Scientist: Which surface of the target does this binder cover?

Colleague: A patch of helices and loops, mixing hydrophobic and acidic side chains, on an Actinomycetes protein: Activator of Hsp90 ATPase homologue 1/2-like C-terminal domain-containing protein. The structures and every change in binding come from computation, not measurement.

Scientist: The target sequence is: MESRRGTVFTTGDGRTAIRFERLLPHPPEDVWRAITDPARLSSWFPAVVDLDRPVGSELFFAVTEEQQRRYGMADDPDRKPNGRLLRSEPPTVLEYEWAGETLSWEIARTPTGSRLVFTNVLSDPEAAGPAAAGWEAGLEVVEAQLDGRPITWDPLNRAEELAAAYE

The 77-residue minibinder starts as: MAKKKKKEQKFTITFLNFKKDGKPEEVTAEVTAVEVEEDGKTILRATLKVDGKEAEFTASHELLLFQLAYVKVKKLL

Structure prediction before any mutation:
């Protein structure tokens, strides 16, 4: 599997951001489900969240079972809201805040499928490397699932491998 | 009368340290994190220990805590 690196850049207001672009041989509706359906998110997204809410809703991002098991991170069942749904225009635009960061997903129809653009505006520029690595590893899982390919590797180990390339 | 207790968690994180000229090595760091409320937000203040060295950092959420822990381990090694 060939790695395609994300782009690290500075936004107009001085924040560090990461952007990925993918050309996918799948219609936008399938890509939309891969980034919004809780069953799909559970295989790659680094939090548990319910995105099927009205625009403007508060969001609750929680620690995944895998993060609890692998890293010993505790879940807080009394967690206060830590995000907000900013835009949701299926199947093309999804944008939300998570704990001072912004995640933006754009899906455009192409003759052969979709163009997916993902942007994460970071709250701490020092996290850019591991954050980019984590998103790249997550997108590898998304692509495999859309293609119907089994996940025969450990995505978290893959993220750590990729993090060394982003140093 | 009732003060809000600081929650303290102590756990270990194991990273794969990928080097250009060798096989990856497992590196284990100890992390002590305390939840602190500031301006109505919960943040995590963390101390990380690896190979007899320490680093401190804060994170607004658990994913950022892990990402910064990785950065600190790489700097200390």
């Amino acid at each position: 599997m060939e790695s395609r690196r994300g782009t690290v850049f500075t936004t107009g207001d001085g924040r560090t951001a990461i952007r990925f672009e993918r050309l996918l041989p799948h219609p936008p509706e399938d890509v939309w489900r891969a980034i919004t359906d809780p069953a799909r998110l559970s295989s790659w997204f680094p939090a548990v969240v319910d995105l099927d809410r009205p625009v403007g809703s508060e969001l609750f991002f929680a620690v995944t079972e895998e993060q609890q098991r692998r890293y010993g991170m505790a879940d807080d069942p009394d967690r206060k809201p830590n995000g907000r749904l900013l835009r949701s225009e299926p199947p093309t635009v999804l944008e939300y805040e998570w704990a001072g960061e912004t995640l933006s997903w754009e899906i455009a129809r192409t003759p052969t499928g979709s163009r997916l653009v993902f942007t994460n505006v970071l709250s701490d520029p020092e996290a850019a490397g591991p954050a980019a690595a984590g998103w790249e590893a997550g997108l590898e899982v998304v692509e495999a699932q859309l293609d119907g390919r089994p996940i025969t590797w450990d995505p978290l180990n893959r993220a750590e491998e990729l993090a060394a390339a982003y140093e | 009368m009732a003060k809000k207790k600081k929650k303290e968690q102590k756990f270990t994180i194991t990273f794969l340290n990928f080097k250009k000229d060798g096989k990856p090595e497992e590196v284990t760091a100890e992390v002590t994190a305390v939840e602190v409320e500031e301006d109505g937000k919960t943040i995590l203040r963390a101390t990380l220990k690896v190979d007899g060295k320490e680093a401190e950092f804060t994170a607004s959420h658990e994913l950022l805590l892990f990402q910064l822990a990785y950065v600190k381990v790489k700097k200390l090694l």

Each trial alters the parent sequence, the best design so far. What does E37R/L63I/L64F do?

Colleague: It ranks far worse. In the parent sequence, helix residue Leu63 rests against target Pro46 and Trp98, Leu64 meets target Asp124, and Glu37 has no steady partner. The variant cannot be placed confidently, so no single swap takes the blame.

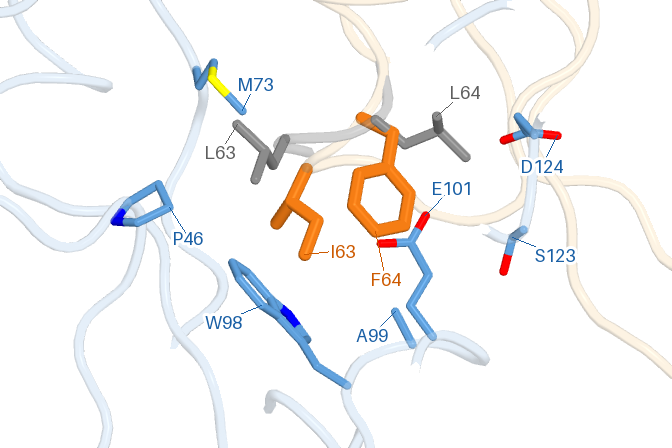
L63I and L64F near target Pro46, Trp98 and Asp124, with old side chains gray, new ones orange and target residues blue. In every panel, a dashed line is a polar contact in that particular model; a bond that most other predictions lack is treated as absent in the text.

Scientist: What about F18K/H61R/L68N?

Colleague: The predicted effect is strongly negative. Binder Phe18 originally lies against target Glu160 and Glu161, His61 against target Trp98 and Ala99, and Leu68 against target Asp124, Glu126 and Ala127. No reliable pose shows what their replacements do.

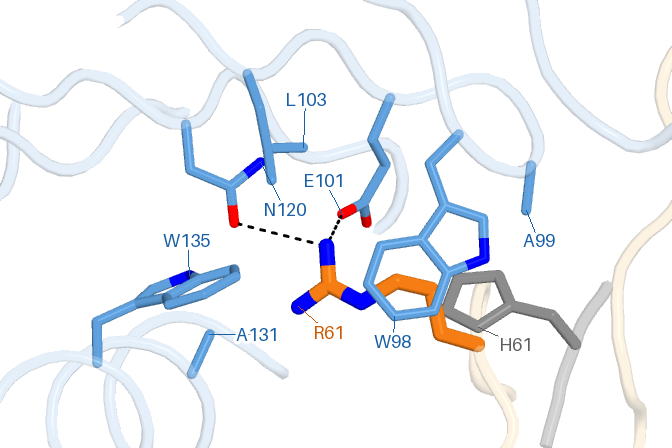
H61R near target Trp98 and Ala99.

Scientist: And F66I, in the binder's helix?

Colleague: It is predicted to impair binding. Like phenylalanine, isoleucine touches target Tyr71 and Met73, and it adds target Gln67. But the binder shifts: its Lys7 and Phe11 gain contacts, while Leu16 loses target Asn157 and a backbone hydrogen bond to target Glu160. Branching near the backbone may fit poorly here.

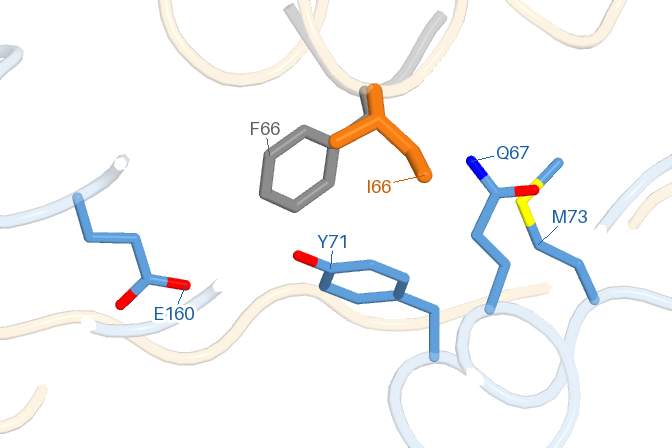
F66I with target Gln67, Tyr71 and Met73.

Scientist: How does F66M compare?

Colleague: It ranks about level with the parent sequence, so Phe66 stays. Methionine keeps target Tyr71 and Met73, and binder Glu62 also reaches that Met73. A flexible hydrophobic chain can apparently stand in for the ring.

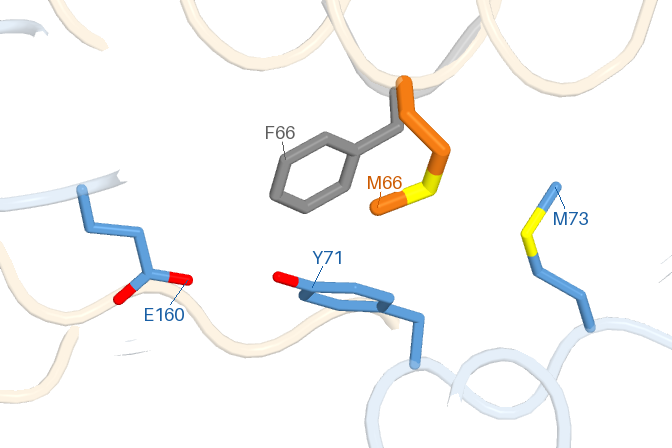
F66M with target Tyr71 and Met73.

Scientist: What happens with Y70I?

Colleague: It ranks worse. Binder Tyr70 extends from the helix onto target Pro130 and Ala163 and hydrogen-bonds to target Glu167. The shorter isoleucine makes no lasting contact, and a new one between binder Phe15 and target Glu160 seems insufficient compensation.

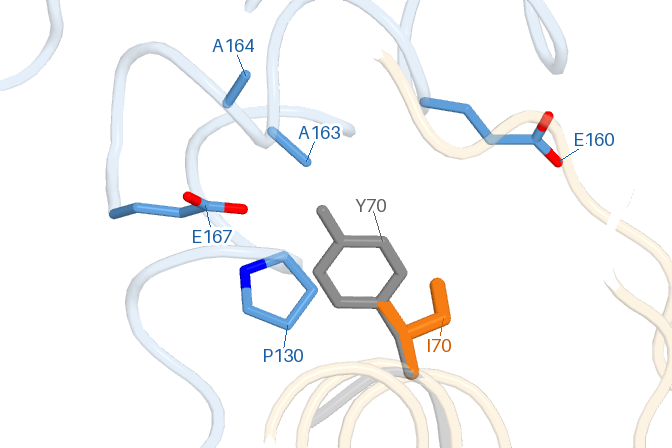
Y70I near target Pro130, Ala163 and Glu167.

Scientist: And F18Y/H61S/E62W?

Colleague: That is predicted to improve binding, and it becomes the parent sequence. In the binder's loops, Tyr18 keeps target Glu161 but not Glu160, and Ser61 only grazes target Trp98 and Ala99, where histidine rested. In its helix, Trp62 keeps glutamate's contact with target Val63 and adds Met73. A large ring plausibly suits those hydrophobic partners better than a charge, but no swap is tested alone.

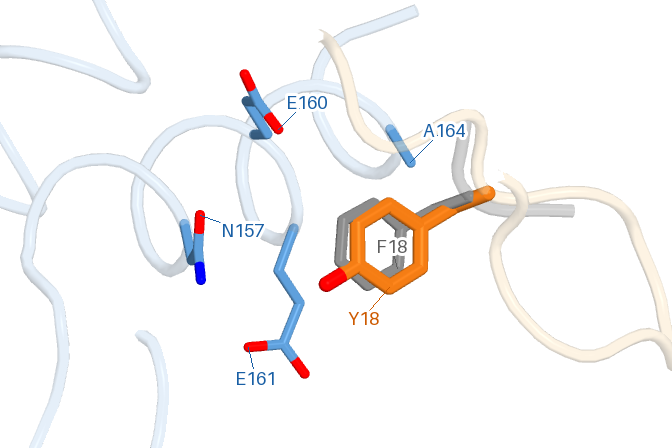
F18Y near target Glu160 and Glu161.

Scientist: From there, what does Q9F/F66P/K74I do?

Colleague: It ranks far worse, with no trustworthy pose. The swaps remove binder Gln9's hydrogen bond to the backbone of target Ala74, binder Lys74's salt bridge with target Glu167, and the Phe66 ring. Proline may also distort the helix, though these effects cannot be separated.

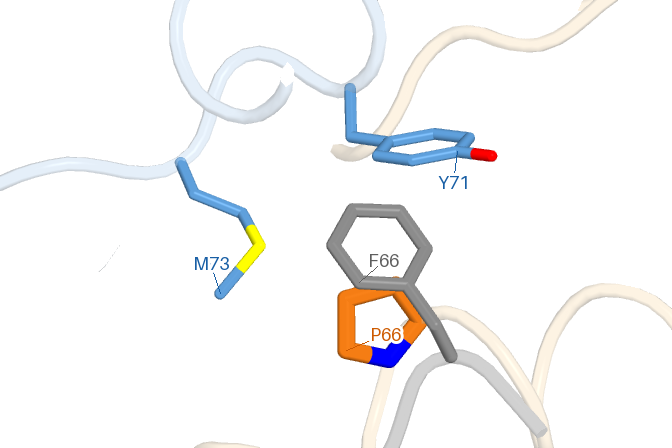
F66P near target Tyr71 and Met73.

Scientist: How about Q9Y/L68N/V71Y?

Colleague: It is predicted to impair binding greatly. The binder moves, and its Tyr9 trades target Ala74 for contact with Pro77 and a hydrogen bond to Asp78. Binder Leu68 had covered target Glu126 and Ala127, and binder Val71 had met target Pro130; neither replacement holds a contact. Losing that helix packing may outweigh the gains.

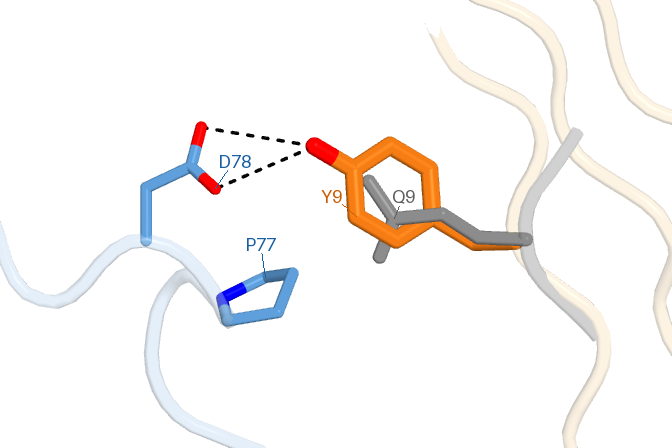
Q9Y near target Pro77 and Asp78, with the old binder laid onto the new pose.

Scientist: What does Y70H give?

Colleague: The predicted effect is neutral, and Tyr70 stays. Histidine keeps target Pro130, loses Ala163, and hydrogen-bonds to Glu160 instead of Glu167. Binder Lys72 also gains a salt bridge with target Glu126. Another polar ring seems able to do tyrosine's job.

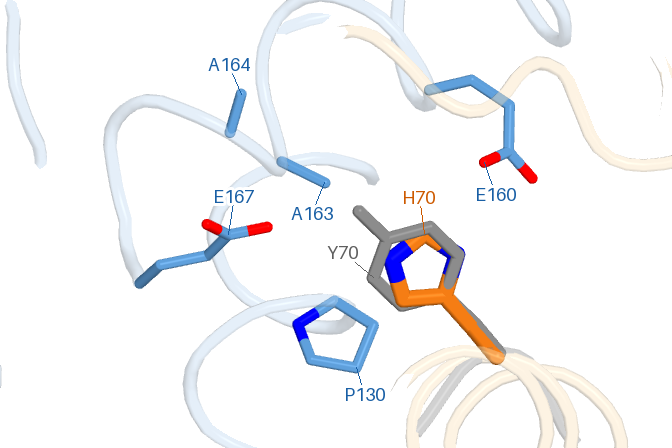
Y70H with target Pro130, Glu160 and Glu167.

Scientist: And F11W/F15V/L16Q, along the binder's first strand?

Colleague: The predicted effect is strongly negative. Beforehand, Phe11 sits on target Tyr71 and Met73, Phe15 brushes target Glu160, and Leu16 engages target Asn157 and Glu160. The variant has no dependable placement, leaving the cause unresolved.

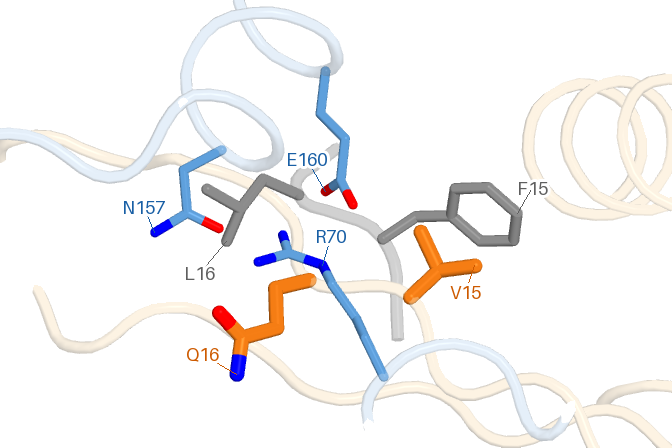
L16Q and F15V near target Arg70, Asn157 and Glu160.

Scientist: What about L63W?

Colleague: It ranks far worse. Tryptophan touches target Pro46 and Trp98 just as leucine does, so the contacts alone don't explain it. The double ring may be too bulky.

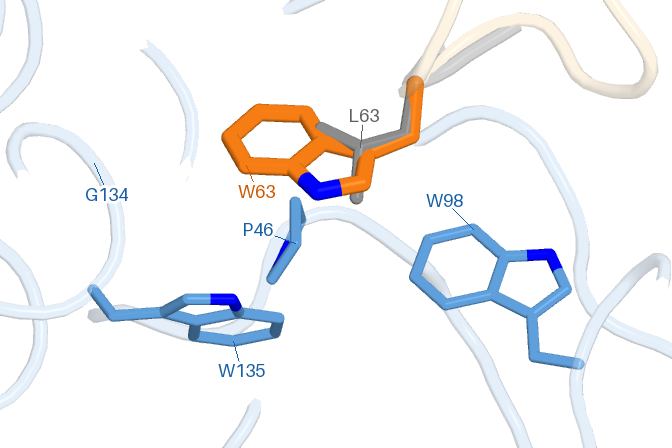
L63W with target Pro46, Trp98 and Trp135.

Scientist: And S60L, in the loop before the helix?

Colleague: Predicted binding is essentially unchanged, so Ser60 stays. Leucine still touches target Ala99 but gives up serine's hydrogen bond to its backbone, while binder Phe66 gains target Gln67. That bond appears dispensable.

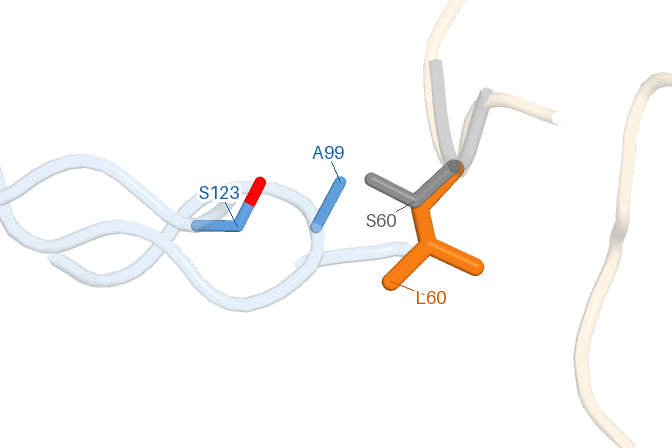
S60L near target Ala99 and Ser123.

Scientist: How does L63F fare?

Colleague: It is predicted to impair binding severely. Phenylalanine retains target Pro46 and Trp98 and even reaches Trp135. As with tryptophan, the likely trouble is fitting an aromatic ring here: an added contact need not mean a better fit.

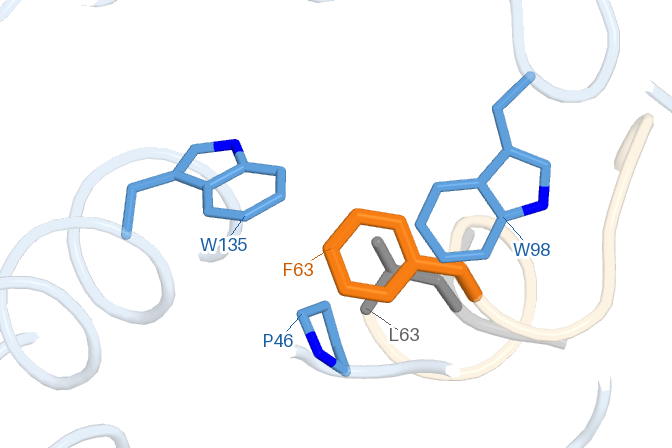
L63F with target Pro46, Trp98 and Trp135.

Scientist: What does F11V do?

Colleague: It ranks better and is carried into the parent sequence. Valine keeps phenylalanine's partners, target Tyr71 and Met73, while neighboring binder Thr12 gains a backbone-to-backbone hydrogen bond with that Tyr71. Binder Phe15 and Phe66 pick up target Glu160 and Gln67, respectively. Valine favors strands, and its smaller size may let this one settle closer.

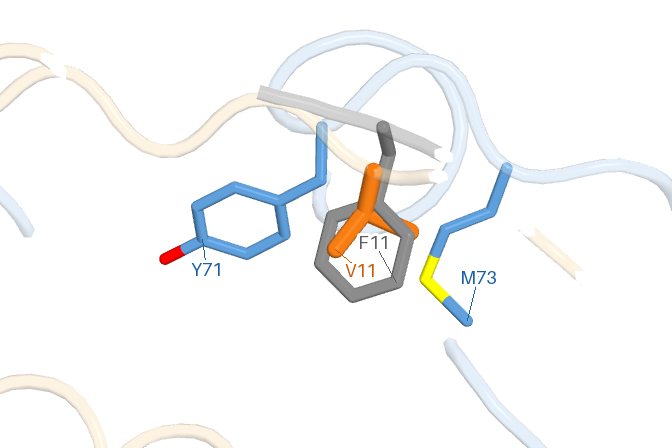
F11V with target Tyr71 and Met73.

Scientist: And K10R/V11A/K20L?

Colleague: The predicted effect is negative. Binder Ala11 only skims target Tyr71 and Met73, and Phe15 loses target Glu160. Binder Arg10, like the lysine, hardly reaches the target, and position 20 remains unengaged. Alanine may be too small, though it is not tested separately.

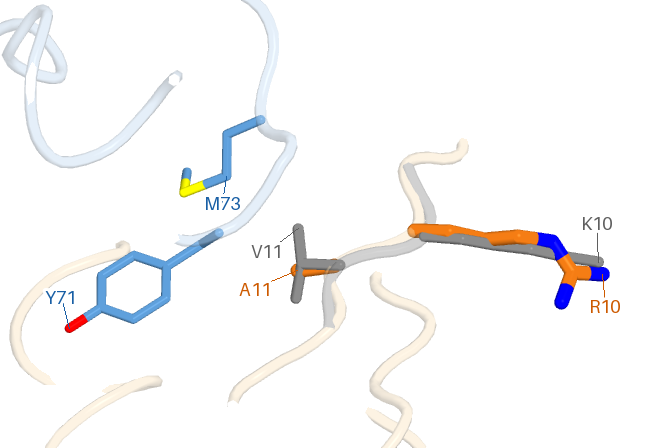
V11A and K10R near target Tyr71 and Met73.

Scientist: What happens with L63Q?

Colleague: It ranks about the same, so Leu63 stays. Glutamine keeps target Pro46 and Trp98 and hydrogen-bonds to target Gln67, while binder Val11 loses target Tyr71 and Phe15 loses target Glu160. Set beside the aromatic swaps, this suggests size and shape matter more here than hydrophobicity.

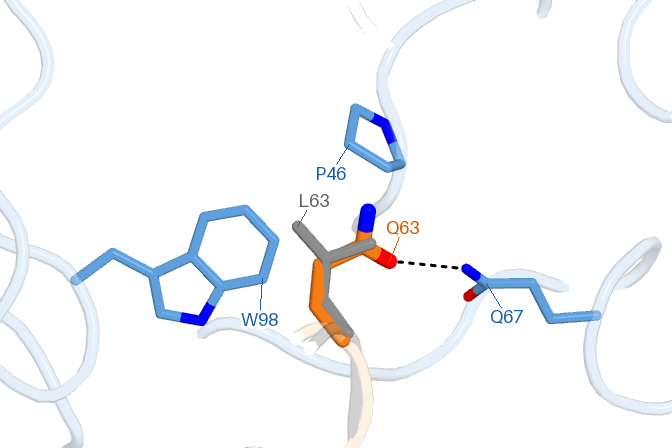
L63Q with target Pro46, Gln67 and Trp98.

Scientist: And Y70L?

Colleague: It is predicted to impair binding. Leucine holds target Pro130 but loses Ala163 and cannot hydrogen-bond to Glu167. Binder Val11 and Thr12 also let go of target Tyr71, although Lys72 gains a salt bridge with target Glu126. Like isoleucine, leucine suggests that hydrophobic bulk is not enough here.

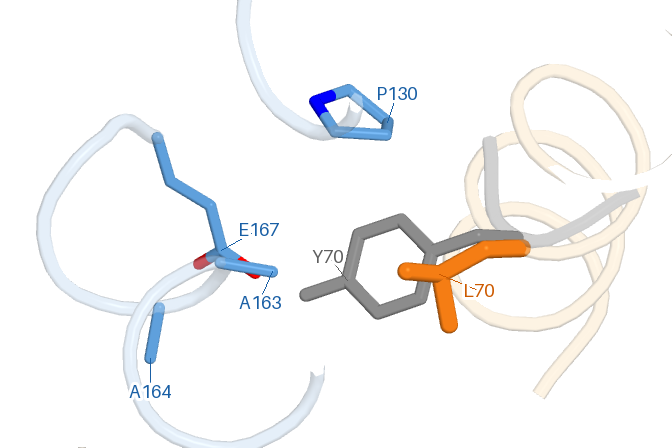
Y70L near target Pro130, Ala163 and Glu167.

Scientist: Which design comes out best overall?

Colleague: The one carrying F11V/F18Y/H61S/E62W, which ranks far better than the start and has a confidently predicted interface. Its sequence is: MAKKKKKEQKVTITFLNYKKDGKPEEVTAEVTAVEVEEDGKTILRATLKVDGKEAEFTASSWLLLFQLAYVKVKKLL

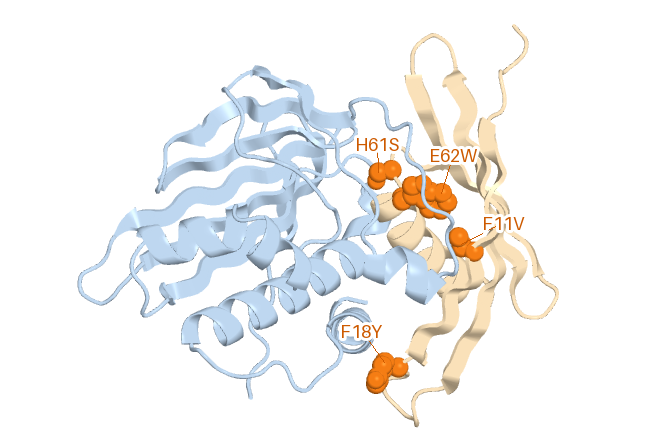
The final complex, with the target pale blue, the binder pale orange and the F11V/F18Y/H61S/E62W side chains as orange spheres.

Scientist: So what does this target want from a binder?

Colleague: The predictions favor hydrophobic cover for target Tyr71 and Met73. That means compact valine at binder position 11, beside Thr12's backbone hydrogen bond, and phenylalanine or methionine at 66. Binder Trp62 extends the cover across target Val63 and Met73, though its support comes only together with Tyr18 and Ser61.

Against target Pro46 and Trp98, they favor a medium-sized side chain at binder position 63, leucine or glutamine. At 70 they favor a polar ring, tyrosine or histidine, that lies on target Pro130 and hydrogen-bonds to a nearby glutamate. The best design also keeps Leu68 and Val71 against the target, with Lys74 and Lys75 pairing with target Glu167 and Glu126.

The predictions argue against phenylalanine or tryptophan at 63, isoleucine at 66, and isoleucine or leucine at 70. Proline at 66, asparagine at 68, and alanine or tryptophan at 11 also deserve caution, though each ranks poorly only in combination with other swaps.